Designing a small binder for NrdR

An arginine projects from a strand of the target and meets aspartates and a tryptophan of the starting binder. The target is the transcriptional repressor NrdR of Actinobacillus pleuropneumoniae serotype 3, and the binder is a 94-residue miniprotein. All structures and binding effects here come from computer prediction, not from laboratory measurement.

Target sequence: MRCPFCAAEETKVVDSRLAADGYQIRRRRECTSCKERFTTFESAELVVPYVIKNNGNRVPSDANKLRVSLSRALEKRPVSADDLEKAISKIIIQLQSTGEREVPSKLVGSLAMDALKQLDKVAYIRFASVYLSFDDIEEFTKEIEKLRE

Starting binder: GKYSARLPDGSIVEVTIDPNDPRRHRATLRRPNGDLIRLPFVPDDKASDTSLAYLASDGKTVELDLFKTTKPDTVDADLPQGYRWVSVRARRIQ

The predicted pose of the binder on its target:
Amino acid sequence: MRCPFCAAEETKVVDSRLAADGYQIRRRRECTSCKERFTTFESAELVVPYVIKNNGNRVPSDANKLRVSLSRALEKRPVSADDLEKAISKIIIQLQSTGEREVPSKLVGSLAMDALKQLDKVAYIRFASVYLSFDDIEEFTKEIEKLRE
Amino acid sequence: GKYSARLPDGSIVEVTIDPNDPRRHRATLRRPNGDLIRLPFVPDDKASDTSLAYLASDGKTVELDLFKTTKPDTVDADLPQGYRWVSVRARRIQ
């Protein structure tokens, strides 16, 4: 691998560790010419699919939009910013793992609800009440019963 | 000295290096939403030739590996950003 500082053709690996729950390899490299050290990351190259909205429009997957939506549901809840960021990254990885070029917005919503169920049950109910458009108390009660598992 | 870098998500990492005591190295991470996370020194069993410190928040919710570079006005910091780790080169600001 070429050195990013001096463009010499050879750099050597001096340390390797698993990172990102095993989805990434973190490597420390040293240039054989200028001796500068730097870090590289190795991960699978997967396409993040477009989202097909209910009106048929295709939009790119957007981690920032997920962050806004989840943050709103988690307002004043005891969930750290780090746990929120891990959940967002997991949703993106799950979308990538479909192998699809496009996914329906229903899938993104479902993954968001699964993430909130693990993070905070109150936030889950807040999100589900809007996303699922409950028609009566029985539907709402069913969602609450799912949280008791 | 103090060193600073901006992360891809807009967070700012600041690293303070004590020239006399590596146990006093520390960092802070400021999220775009204004959250400030403090990363004090944590003893690490696995030292390397270029390692300066391992720093982590209480409960190790956020962690950071700090490395020397060949230039005294920079340090490298490796830390998680979601499920991905990133590496940034921080530059001296003080």

That arginine is the target's Arg26, in a site spanning several strands and a neighboring helix. Each step makes substitutions in the binder, beginning from the best design so far.

Is T50Y/Y83L predicted to strengthen or weaken binding? Thr50 rests against the target's Arg37, and Tyr83, in another loop, lies along its helix at Lys86, Ser89, Lys90 and Ile93. The pair is predicted to strengthen binding and is kept. Tyr50 hydrogen-bonds to target Asp15, while Leu83 retains Lys86 and Ser89, including a backbone hydrogen bond to the serine. A smaller hydrophobic side chain seems sufficient at 83, though either substitution could supply the gain.

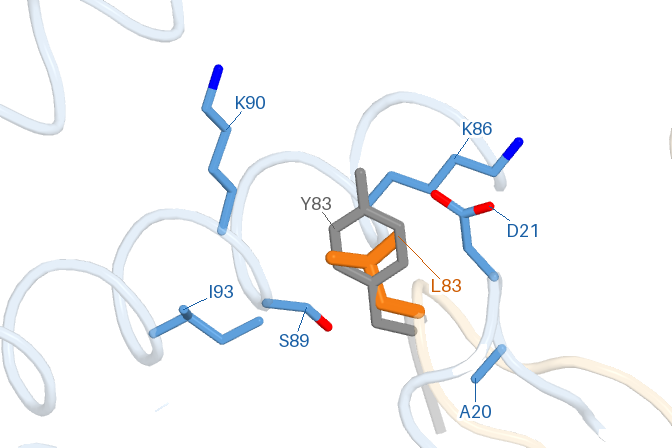
Y83L near target Lys86, Ser89, Lys90 and Ile93, with the old side chain gray, the new one orange and target residues blue. Each close-up shows one of several predicted models, with close polar atoms joined by dashes; some don't hold up in repeat predictions, and the text doesn't count them.

Is S87Y/R89I predicted to bind worse than the best design so far? Ser87 lies against the target's Thr39 and Phe41; Arg89, on the same strand, touches its Phe5, pairs with Glu36 and hydrogen-bonds to the Arg37 backbone. Yes, predicted binding is far worse, and the pair is dropped. The binder cannot be placed reliably. Tyrosine may crowd a tight spot, and isoleucine cannot replace arginine's polar bonds.

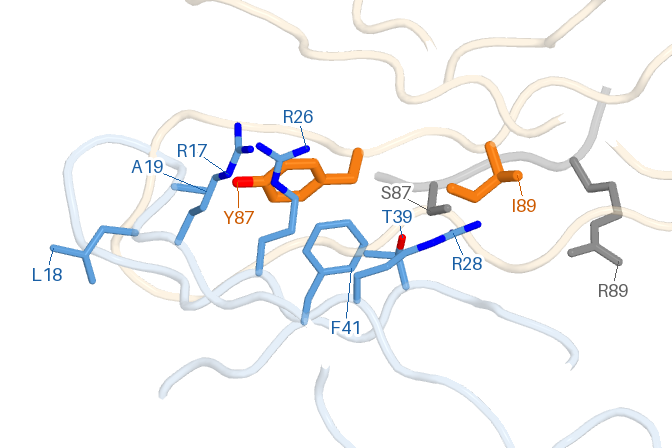
S87Y/R89I laid onto the earlier design's pose, near target Arg26, Arg28, Thr39 and Phe41.

Could T70K/D78Q weaken the modelled interaction? Loop residue Thr70 hydrogen-bonds to the target's Glu36, and strand residue Asp78 forms a salt bridge with its Arg26 and a hydrogen bond with Thr39. Yes, a large loss is predicted, so neither stays. No trustworthy arrangement emerges, but removing a negative charge beside an arginine is a plausible cost.

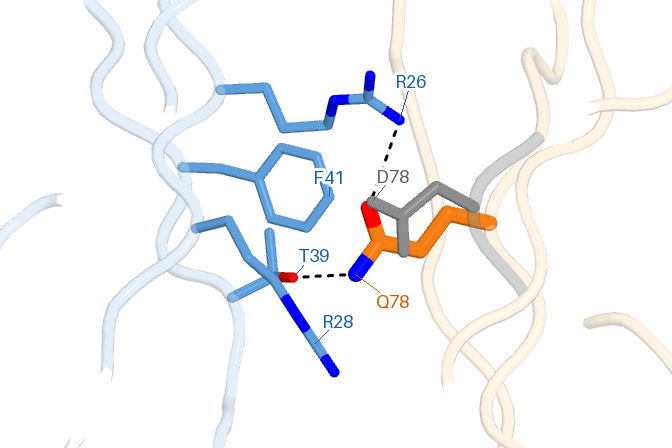
D78Q beside target Arg26, Arg28, Thr39 and Phe41.

Is K71H/R84F expected to strengthen or weaken binding? Both positions are in loops, where Lys71 has no lasting target contact and Arg84 leans on target Gln24. It is predicted to strengthen binding greatly, and both substitutions carry forward. His71 remains uninvolved, whereas Phe84 settles among the target's Ala20, Tyr23, Gln24, Ser89 and Ile93, and binder Leu83 now reaches target Ala20 and Asp21. The ring probably fills a hollow between sheet and helix, although it is not tested alone.

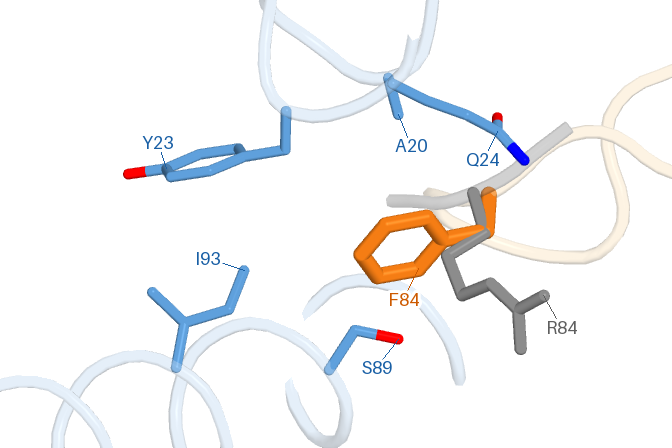
R84F among target Ala20, Tyr23, Gln24, Ser89 and Ile93.

Is N33I/T70S/F84L predicted to be worse at binding than the best design so far? Loop residue Asn33 grazes target Ala81, Thr70 bonds to target Glu36, and Phe84 occupies the hollow. Yes, it is computed to be much worse and is discarded. Ile33 only brushes target Ser71, and Ser70 keeps the hydrogen bonds but loses packing. Leu84 reaches only target Gln24, suggesting that leucine cannot span the space the ring covers.

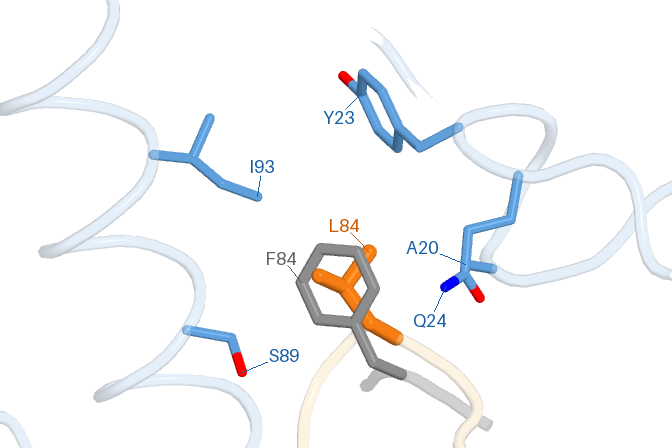
F84L with target Ala20, Tyr23, Gln24, Ser89 and Ile93.

Could R31H/A47K/G82W loosen the predicted complex? Strand residue Arg31 forms a salt bridge with target Asp82; in the loops, Ala47 touches target Asp15 and Gly82 skims the target's helix. Yes, modelled binding falls sharply, and the set is rejected. The binder's position is too uncertain to assign blame, though a lost charge pair or bulk replacing glycine could each hurt.

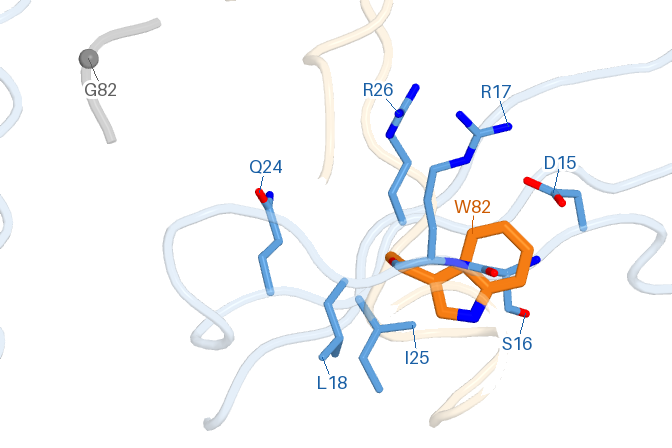
G82W laid onto the earlier design's pose, with target Asp15, Arg17, Gln24 and Arg26.

Should P8A/F67A strengthen or weaken computed binding? Pro8 sits in a loop without a regular target partner, while Phe67 lies on a strand against target Arg28. The prediction is much weaker binding, with no dependable placement, and the pair is left behind. An aromatic face suits arginine's flat charged group, so losing the ring is the likelier cause, though proline may also support the fold.

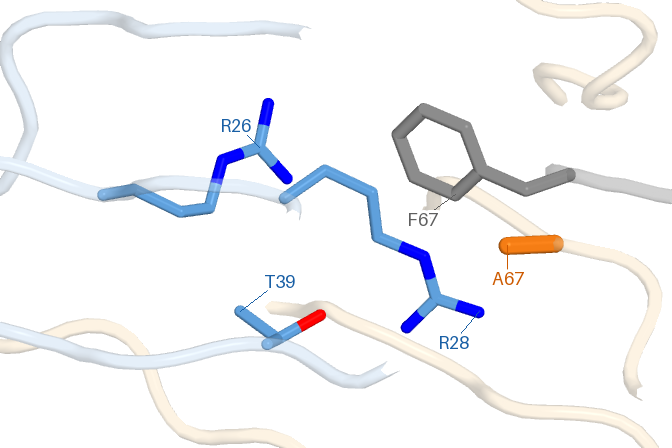
F67A near target Arg26, Arg28 and Thr39.

Is D76L/L83W expected to be a poorer binder than the best design so far? Strand residue Asp76 forms a salt bridge with target Arg28, and Leu83 touches the target's Ala20, Asp21, Lys86, Ser89 and Lys90. Yes, it is predicted to be far poorer and is not kept. Leu76 meets target Phe38 instead, while binder Asp78 picks up Arg28. Trp83 adds target Tyr23 and Ile93, so wider contact apparently cannot offset the missing charge, or the larger ring brings its own strain.

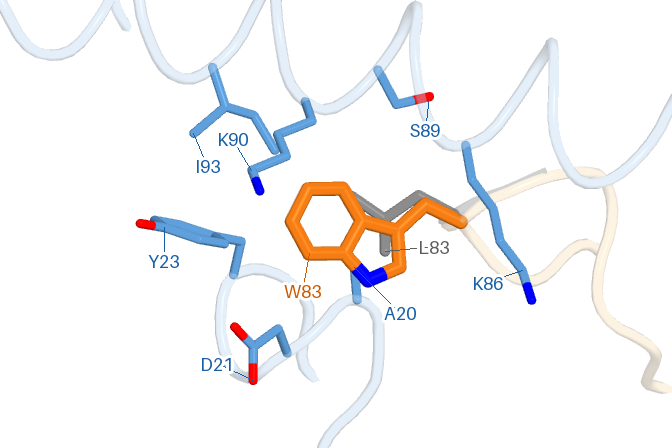
L83W among target Ala20, Asp21, Tyr23, Lys86, Ser89, Lys90 and Ile93.

Could D78Y/L83V weaken the predicted interaction? Asp78 holds the target's Arg26 and Thr39, and Leu83 links its Ala20 loop to its helix. Yes, it is expected to weaken it severely, and both are dropped. No reliable complex is found. Tyrosine gives up the salt bridge and valine has less reach, and either may matter.

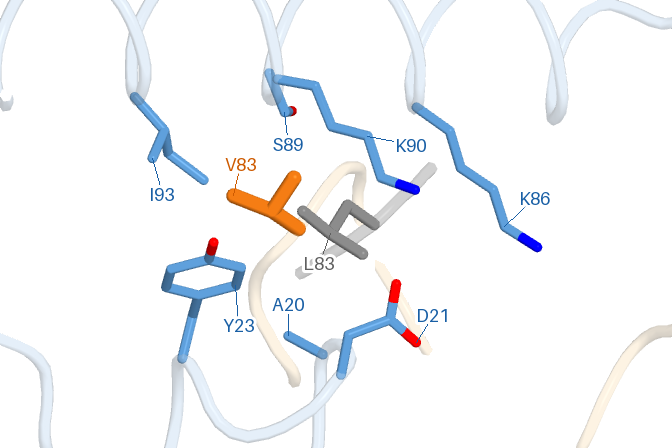
L83V laid onto the earlier design's pose, near target Ala20, Asp21, Lys86 and Ser89.

Is G82S/L83Q predicted to tighten or loosen binding? Gly82 lightly meets the target's Asp82, Glu85 and Lys86, next to the patch Leu83 covers. It is predicted to loosen it greatly and is set aside. Ser82 makes only glancing contact, Gln83 retains just target Ser89, and binder Phe84 loses target Ala20, Tyr23 and Ile93. The more polar loop seems to unseat the neighboring ring.

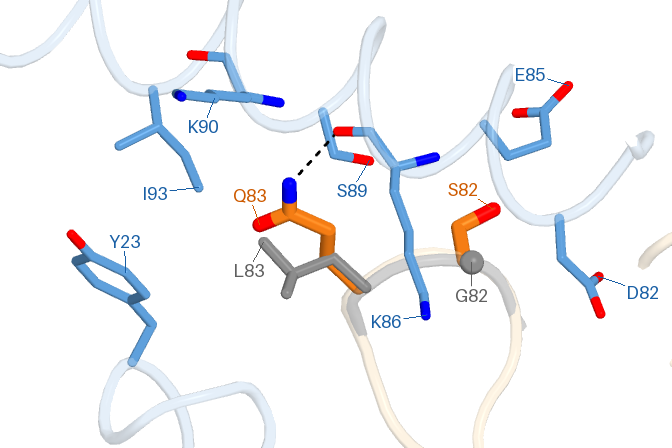
G82S/L83Q with target Tyr23, Glu85, Lys86, Ser89 and Ile93.

Is I37F/K68E/L83F expected to bind worse than the best design so far? Strand residue Ile37 grazes target Asp82, loop residue Lys68 grazes target Arg28, and Leu83 lies between the target's loop and helix. No, they are predicted to be comparable, and the existing design stays. Phe37 has no steady partner, and Glu68 hardly engages Arg28. Phe83 gains target Tyr23 and Ile93 as binder Phe84 loses Tyr23, so the rings may simply trade surface.

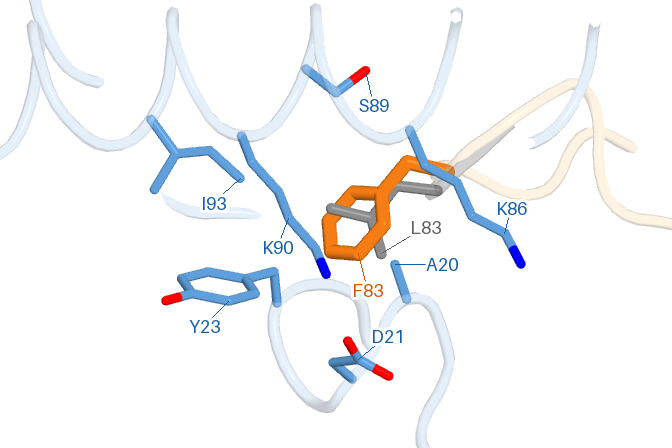
L83F beside target Ala20, Tyr23, Lys86, Ser89 and Ile93.

Might A47I/D78Q/F84Y weaken predicted binding? Ala47 touches target Asp15, Asp78 pairs with target Arg26, and Phe84 fills the hollow. Yes, the computed loss is large, and the set is discarded. Without a credible pose the cause stays open, but neutralizing Asp78 and burying a hydroxyl at 84 are both suspects.

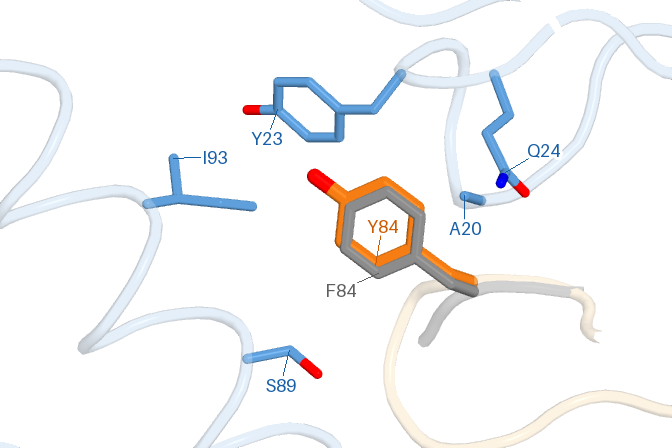
F84Y among target Ala20, Tyr23, Gln24, Ser89 and Ile93.

Is Y50T/L83Y/F84R expected to strengthen or weaken binding? Tyr50 by now has no persistent target contact, while Leu83 and Phe84 cover the surface from target Ala20 to the helix. This return to starting residues is predicted to weaken binding greatly and is rejected. Thr50 hydrogen-bonds to target Arg37, but Tyr83 holds only target Ser89 and Ile93, and Arg84 scarcely reaches the hollow. His71 is still present, which suggests it cannot account for the earlier gains alone.

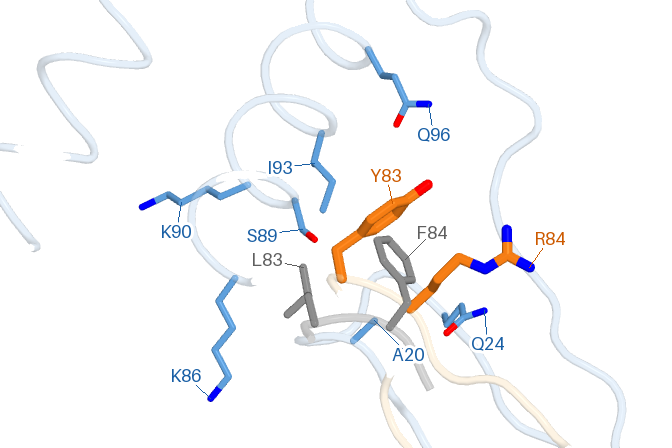
L83Y/F84R near target Ala20, Gln24, Ser89 and Ile93.

Is N20K/Y54K/V86I computed to be worse at binding than the best design so far? Loop residue Asn20 has no stable partner; on the strands, Tyr54 hydrogen-bonds to target Asp82 and Val86 brushes target Phe41. No, it is predicted to be better, and all three are kept. Neither lysine steadily meets the target, and Ile86 still only brushes Phe41, so their own contacts do not explain the gain. A small shift may help: target Arg17 leaves binder Asp65 for Asp44 and the Lys46 backbone, and binder Tyr50 reaches target Val14.

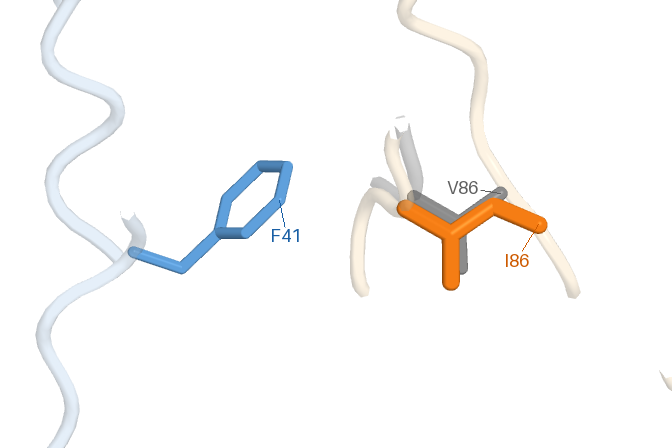
V86I beside target Phe41.

Could F67I/F84Y/R89Q weaken the modelled interaction? Phe67 rests on target Arg28, Phe84 sits in the hollow, and Arg89 pairs with target Glu36, though close to the like charge of Arg28. Yes, predicted binding is far weaker, and the set is dropped. No convincing placement remains. Any relief of repulsion is presumably outweighed by the lost ring, the lost salt bridge or the added hydroxyl.

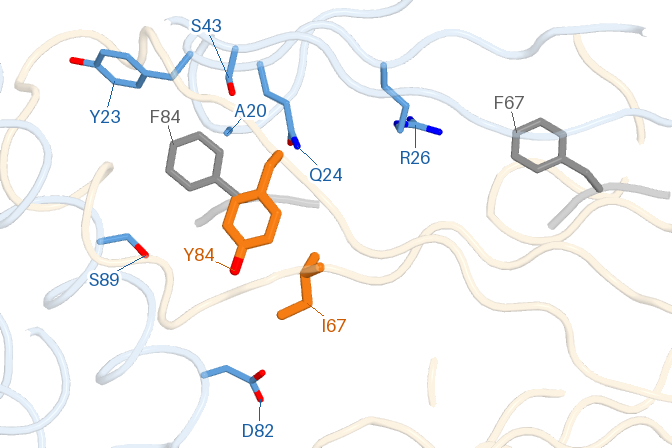
F67I/F84Y laid onto the earlier design's pose, with target Ala20, Tyr23, Gln24 and Arg26.

The best design overall carries N20K/T50Y/Y54K/K71H/Y83L/R84F/V86I. It is predicted to bind far better than the start, with a confidently modelled interface.

Final binder: GKYSARLPDGSIVEVTIDPKDPRRHRATLRRPNGDLIRLPFVPDDKASDYSLAKLASDGKTVELDLFKTTHPDTVDADLPQGLFWISVRARRIQ

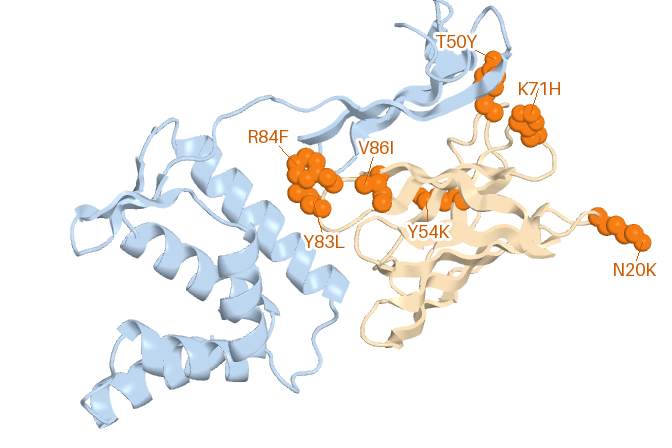
The final complex, with the target pale blue, the binder pale orange and side chains that differ from the start as orange spheres.

What does this target want from a binder? Along its sheet, the predictions favor complementary charges flanked by rings: binder Asp65, Asp78 and Trp85 at target Arg26, binder Asp76 and Phe67 at target Arg28, and binder Asp44 at target Arg17. They also favor keeping binder Thr70 and Arg89 at target Glu36, a small Ser87 against target Thr39 and Phe41, and Arg31 opposite target Asp82. Between sheet and helix they favor a hydrophobic binder loop, with phenylalanine at 84 and leucine, or perhaps phenylalanine, at 83.

The predictions disfavor variants that remove the binder's charge at 76, 78 or 89, lose the ring at 67, replace Gly82 or Phe84, or make 83 polar. Because those substitutions all come with others, each warning is an inference.